# Designing a helical binder for a DUF2314 domain

This site on a DUF2314 domain-containing protein from Hymenobacter mixes hydrophobic side chains with charged and polar groups across helices, strands and loops. The chemical problem for a 68-residue, two-helix minibinder is to cover the oily parts without stranding polar groups away from water.

Target: MIASFAQLLAFQATAQQNAPVNSAPLAPNAPADRPMSVVVADKADSEAASAAFEQHIAPAIKKARATLPQAKNRFLQGLPSGQAFYVTTRISDPNGPYEQVFVRVKQWQGTRVQGFIASQLDVVKTYQQNQLITFSTSDIFDWTISRPDGSEEGNFIGKLIDADSQ

Starting binder: MRRRRRRSREERELIRALFYELYRLWQMYRSIRERNRRNGATPESRELEDAVLRMFGAVYQELQEALR

This is the structural model for those sequences.
């Protein structure tokens, strides 16, 4: 049985544990059910593509960082019942590549953030889902406030993806 | 100017999946590139950097085709 990340969360809703909120935003980390292409592109084309993609997503990251202080204040004031606060950050094994994760924020003191890894992990081996981690606000790329009705605030990268797919 | 036809659910899901895979590959590529630039590269780490970049490029082409 192949289940998407969203289907897995739905199956777990009745058996939730207390630490994480019962729904994380859907990836950018979610595994695809489809095989990846085995075709590779020319290096020069790939370099151009990387630069174009970076320019494309940069405004979303900038907006997320610019609005982060207001989002932090809302978390610190207390969110209504059923709402959850996530940030997007990066983790890595020593000398390994980064893996982007959603973190459900538990505590936030100054520039120090503590929370639970809410994403499934593909690449890093020294972390696990639901692990409590501490990181700096300078490592945050995006934020998300999720509501029980499925609506979200923030998640500027996810909204960019949704707009592009329309 | 031609009005674009509205996409099906399957088309939107494909585009979203490609975009998420592209974003993941881009993060991996940047991470490897930065570490190689900062620490110096081995032949193996340069090969990995090139491989991830070229996979990113292939997925980018697939996304552009899907967006047409």

All structures, and all verdicts on whether binding rises, falls or holds, come from computation rather than measurement. Each candidate changes the parent sequence, meaning the best binder so far.

## D50M

What happens when methionine replaces an aspartate in the binder's second helix?

Result: Computed binding holds about level, so the parent stays. D50 only grazes target K43, whereas methionine lies against it. Binder R54 loses its contact with that lysine, which may offset any benefit.

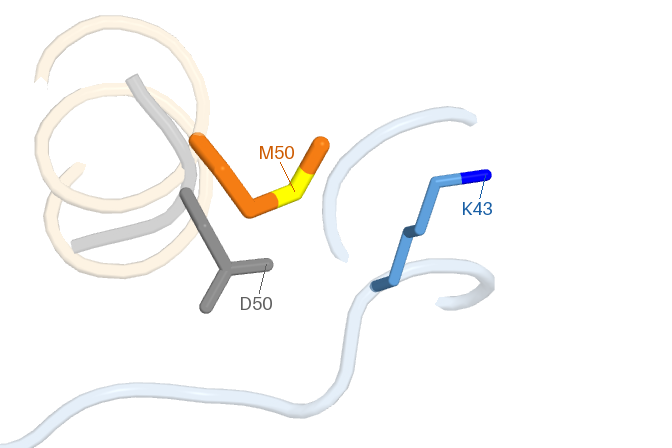
D50M near target K43, with the old side chain gray, the new one orange and target residues blue. Throughout, dashed lines are the polar contacts of just the one model drawn; the text follows the consensus of the predictions, so the two can differ.

## R35H/A58M

How does the binder fare with histidine in helix 1 and methionine in helix 2?

Result: Predicted binding is essentially unchanged, and neither change is kept. R35 hydrogen-bonds to the backbone of target N95 and G96; the shorter histidine bonds only to N95. A58 sits against target V40, while methionine merely brushes neighboring residues in a shifted pose.

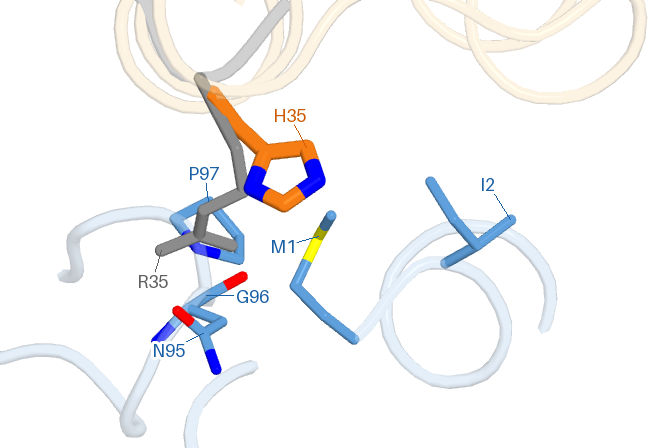
R35H near target N95, G96 and P97, with the old binder overlaid on the new pose.

## R16K/R46A

What follows from turning one arginine into lysine and another into alanine?

Result: This is a better predicted binder and becomes the parent. K16 preserves arginine's salt bridge to target D162 and contact with I161, and also nestles against D162 and S165. Position 46 has no lasting target contact in either form. Lysine may fit more snugly, but the pose moves and neither change is tested alone.

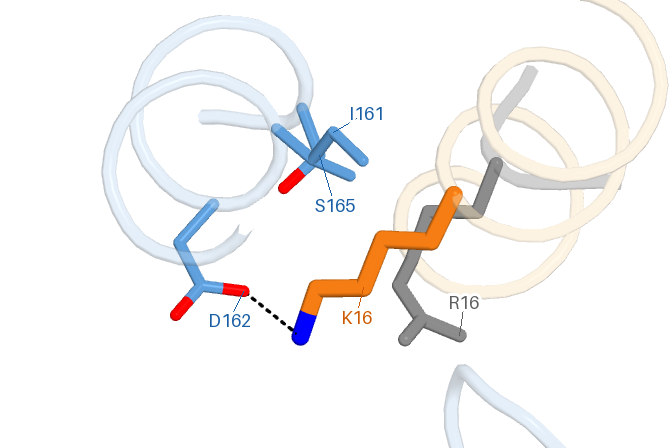
R16K beside target I161, D162 and S165.

## F19Y/Q27W

What do an added hydroxyl and an indole ring do along helix 1?

Result: Computed binding goes up, and both changes carry forward. Y19 retains phenylalanine's contacts with target F53, H56, I161 and D164, gives up I57 and L160, and hydrogen-bonds to H56 and D164. Where glutamine skims target Q100, W27 rests against Q100 and F141. Either the satisfied hydroxyl or the broader ring could be responsible.

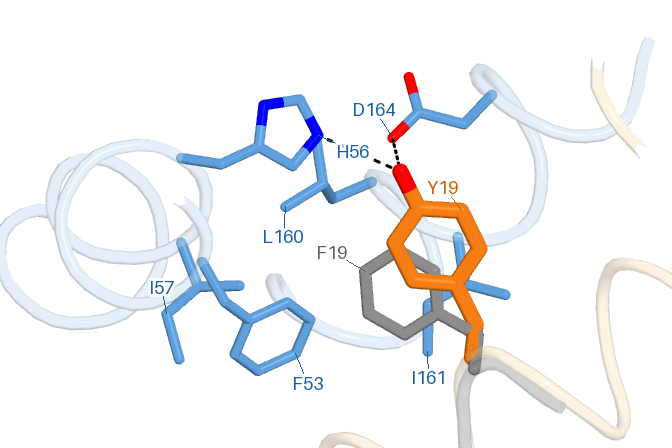
F19Y among target F53, H56, I161 and D164.

## E21D/F56Y

How does shortening an acid in helix 1 combine with adding a hydroxyl in helix 2?

Result: The candidate is predicted to bind far worse and is dropped. Position 21 has no steady partner here, before or after. Y56 keeps phenylalanine's contacts with target A49, S50 and F53 and hydrogen-bonds to the A49 backbone. Nearby, binder R54 loses its backbone pairing with target A41, and A58 leaves target V40. The extra hydrogen bond may come at the expense of overall fit.

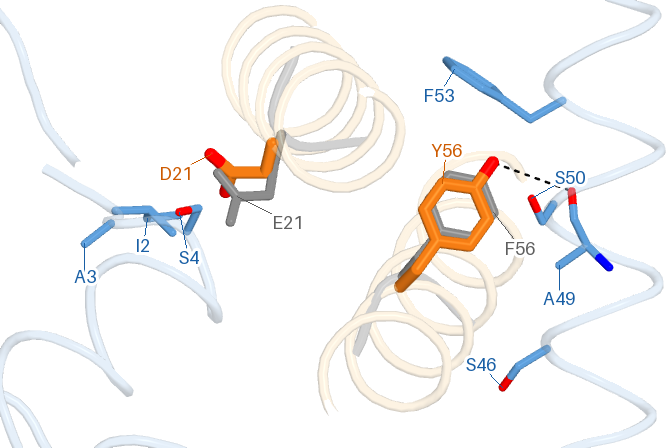
E21D/F56Y, with target A49, S50 and F53 among the residues drawn.

## L18I/L25I

Does it matter if two helix 1 leucines become their isomer, isoleucine?

Result: The pair is far inferior by the score and is discarded. Neither leucine consistently touches the target, and the candidate yields no reliable bound structure, so contacts offer no explanation. Isoleucine branches closer to the backbone and might disturb the binder's own fold.

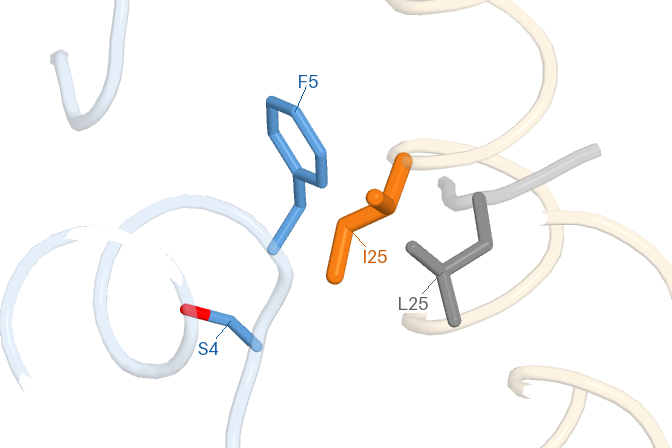
L25I near target S4 and F5, with the variant overlaid on the earlier pose.

## I32L

What does swapping isoleucine for leucine do later in helix 1?

Result: The binder is predicted to bind more tightly, making this the new parent. Isoleucine grazes target P97, and leucine touches G96, P97 and Y98 just as lightly. As the pose shifts, binder L48 meets target P97, and S31 trades a hydrogen bond to the target's Y98 backbone for one to R90. The gain therefore seems indirect.

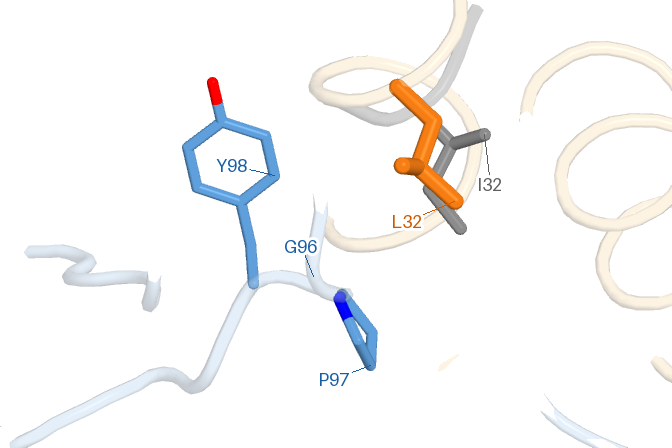
I32L beside target G96, P97 and Y98.

## Y20F/M28L

What is the effect of removing a hydroxyl and shortening a hydrophobic side chain in helix 1?

Result: Computed binding goes down, so the parent stands. Y20 touches target L26 and I161, but phenylalanine keeps only I161. M28 spans target L8 and P97, but leucine keeps only P97. Both replacements seem to lack reach.

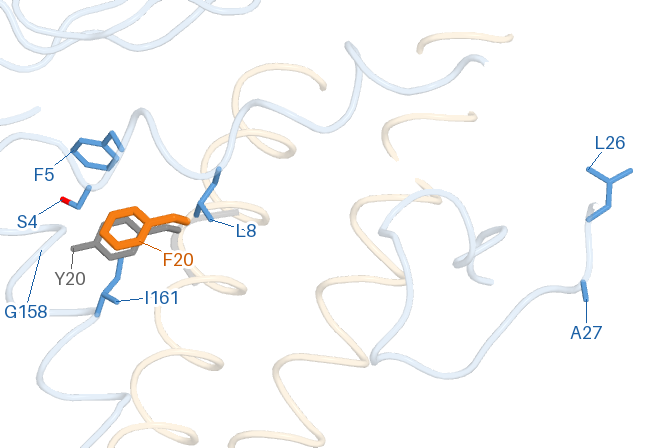
Y20F near target L26, A27 and I161.

## Y20R/W27Q

How do polar side chains serve in place of two helix 1 aromatics?

Result: They give a much poorer predicted binder and are set aside. In a shifted pose, R20 leaves target L26 and I161 for I2. The parent's W27 covers target I61, Q100 and F141, whereas glutamine only skims the last two. Lost hydrophobic cover is a plausible cause.

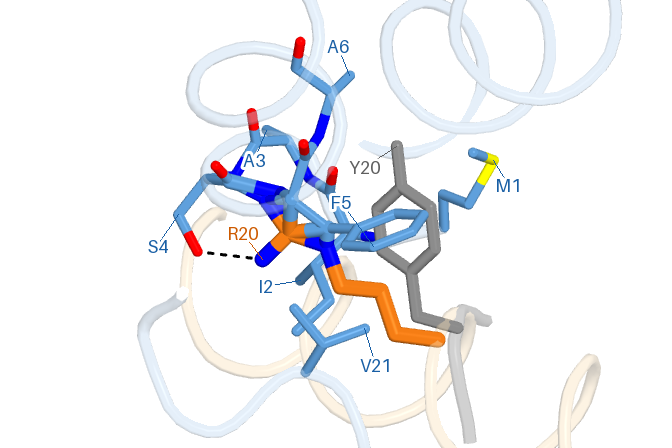
Y20R near target M1, I2 and A3.

## K16R/Y60G

What happens when arginine returns to position 16 and glycine enters helix 2?

Result: The score is about even, leaving the parent in place. R16 keeps the salt bridge to target D162 but loses lysine's close fit against I161 and S165. Glycine gives up Y60's contacts with target A49 and F53. Those contacts may be dispensable, or offset as the pose shifts and binder L25 meets target F5.

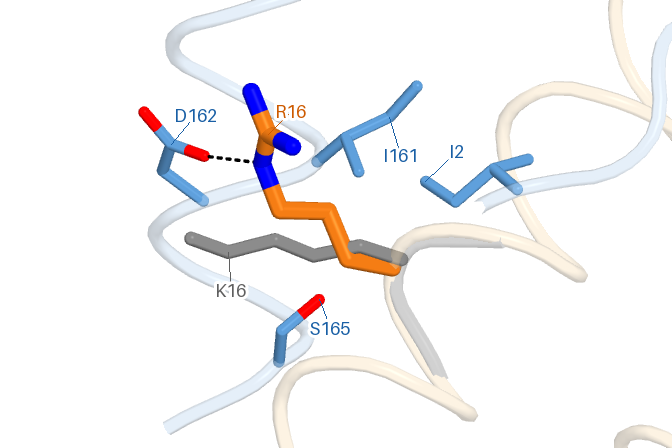
K16R beside target I161, D162 and S165.

## L22A/W27R

How does helix 1 respond to trimming a leucine and replacing tryptophan with arginine?

Result: Predicted binding falls sharply, and the candidate is rejected. In the parent, L22 touches target F53 and W27 covers I61, Q100 and F141. No dependable pose emerges for the candidate, so one can only infer that lost bulk, or a positive charge near target R90, is costly.

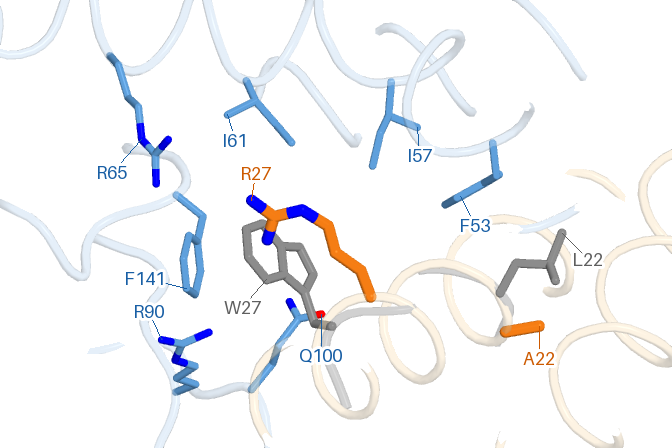
L22A/W27R near target F53, I61, R90 and F141, with the variant overlaid on the earlier pose.

## W27Q/A51L

What if glutamine at position 27 accompanies a larger side chain in helix 2?

Result: This candidate is predicted to bind more weakly and is not retained. Leucine reaches target L8, where alanine only grazes F5. Glutamine again gives up tryptophan's contact with target I61 and just brushes R90, Q100 and F141. The repeated decline suggests that the ring matters, though it is never changed alone.

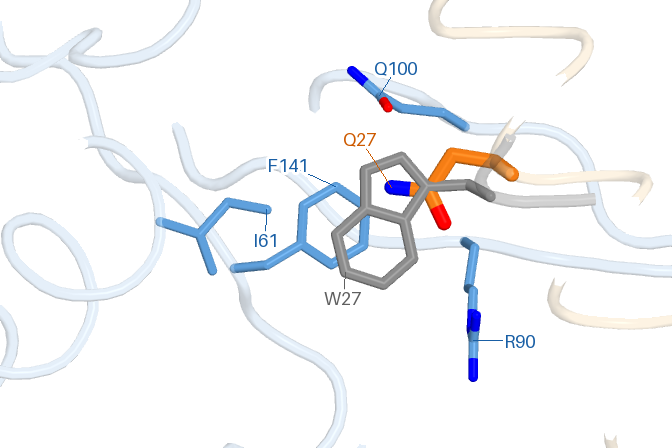
W27Q among target I61, R90, Q100 and F141.

## Y20K

What does lysine alone do at position 20 of helix 1?

Result: It makes a poorer predicted binder, so tyrosine stays. Lysine finds no stable partner in place of target L26 and I161. The pose moves, and binder E34 loses its salt bridge to target R90. This isolated change supports a role for Y20, probably in covering those hydrophobic residues.

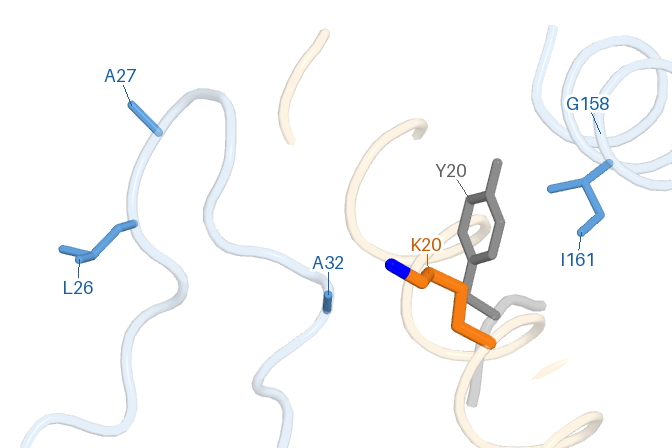
Y20K near target L26, A27 and I161.

## L22K/L48M

How do longer, more flexible side chains compare with a leucine in each helix?

Result: Computed binding barely moves, and the parent is retained. K22 still touches target F53, presumably through its hydrocarbon stem. M48 keeps leucine's contact with target P97 and exchanges L8 for G96. Both positions appear to allow some latitude.

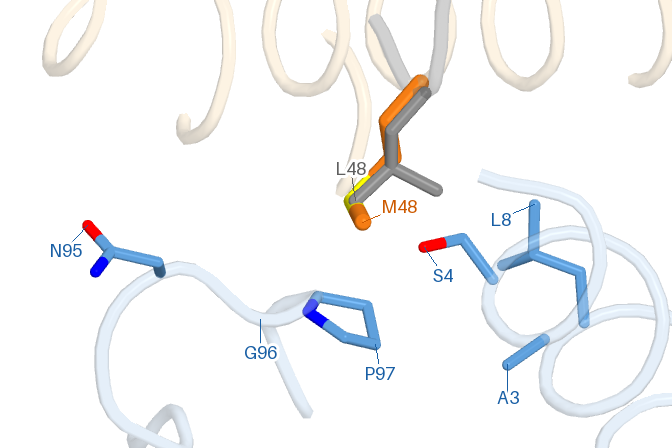
L48M near target L8, G96 and P97.

## Y23H/Q61I

What comes of a smaller ring in helix 1 and a hydrophobic residue in helix 2?

Result: The candidate is inferior by the score and goes no further. H23 keeps tyrosine's contacts with target F53, Q100 and I157 and hydrogen-bonds to Q100, but loses I57. Binder position 61 only grazes the target either way. Binder S31 and E34 also lose their polar links to target R90, so the new bond may not repay these losses.

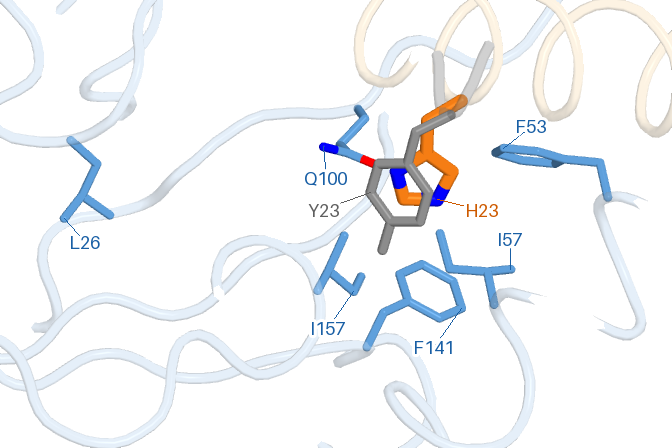
Y23H among target F53, I57, Q100 and I157.

## Y20F/R24L

What happens when helix 1 sheds both a hydroxyl and a positive charge?

Result: Computed binding drops steeply, and the parent stays. F20 leaves target L26 and I161 and only brushes Q12. R24 forms a salt bridge with target D122, which leucine replaces with glancing contacts to L8 and Q12. The fall exceeds that of Y20F/M28L, hinting that the bridge matters.

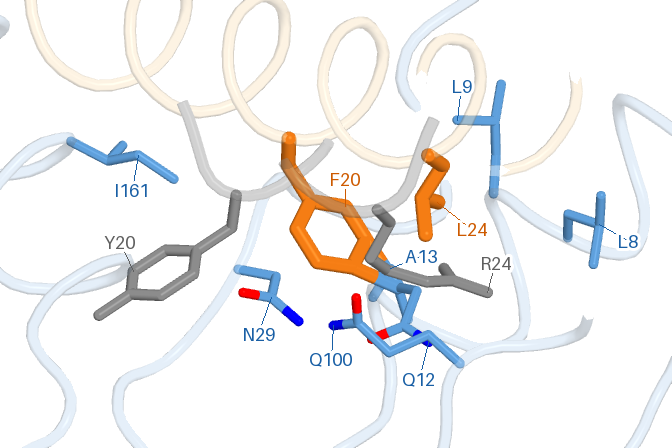
Y20F/R24L near target L8, Q12 and I161.

## R16K/F19Y/Q27W/I32L/R46A

The best design carries these five changes. It is a far better predicted binder than the start, with a confidently modelled interface.

Final binder: MRRRRRRSREERELIKALYYELYRLWWMYRSLRERNRRNGATPESAELEDAVLRMFGAVYQELQEALR

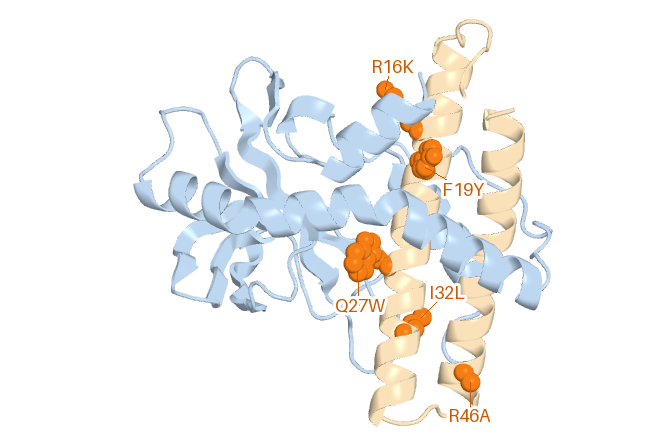
The final complex, with the target pale blue, the binder pale orange and side chains differing from the start as orange spheres.

The predictions favor an aromatic face on helix 1. Binder Y19 pairs ring contact at target F53 and I161 with hydrogen bonds to H56 and D164, while Y20 covers L26 and I161. Binder Y23 and the untested W26 lie against target F53 and I57, and W27 spans I61, Q100 and F141. On helix 2, F56 contacts target A49, S50 and F53, and R54 pairs with the A41 backbone.

Around this core, the favored design matches charges: binder position 16 with target D162, R24 with D122 and E34 with R90. It also has leucine at 32 and methionine at 28, by the target's P97 loop.

The predictions argue against lysine at 20 and, from paired changes, against other replacements for Y20, smaller or polar residues at 23 and 27, losing R24, and the combinations L18I/L25I and E21D/F56Y. An added hydrogen bond looks useful only when the surrounding fit survives.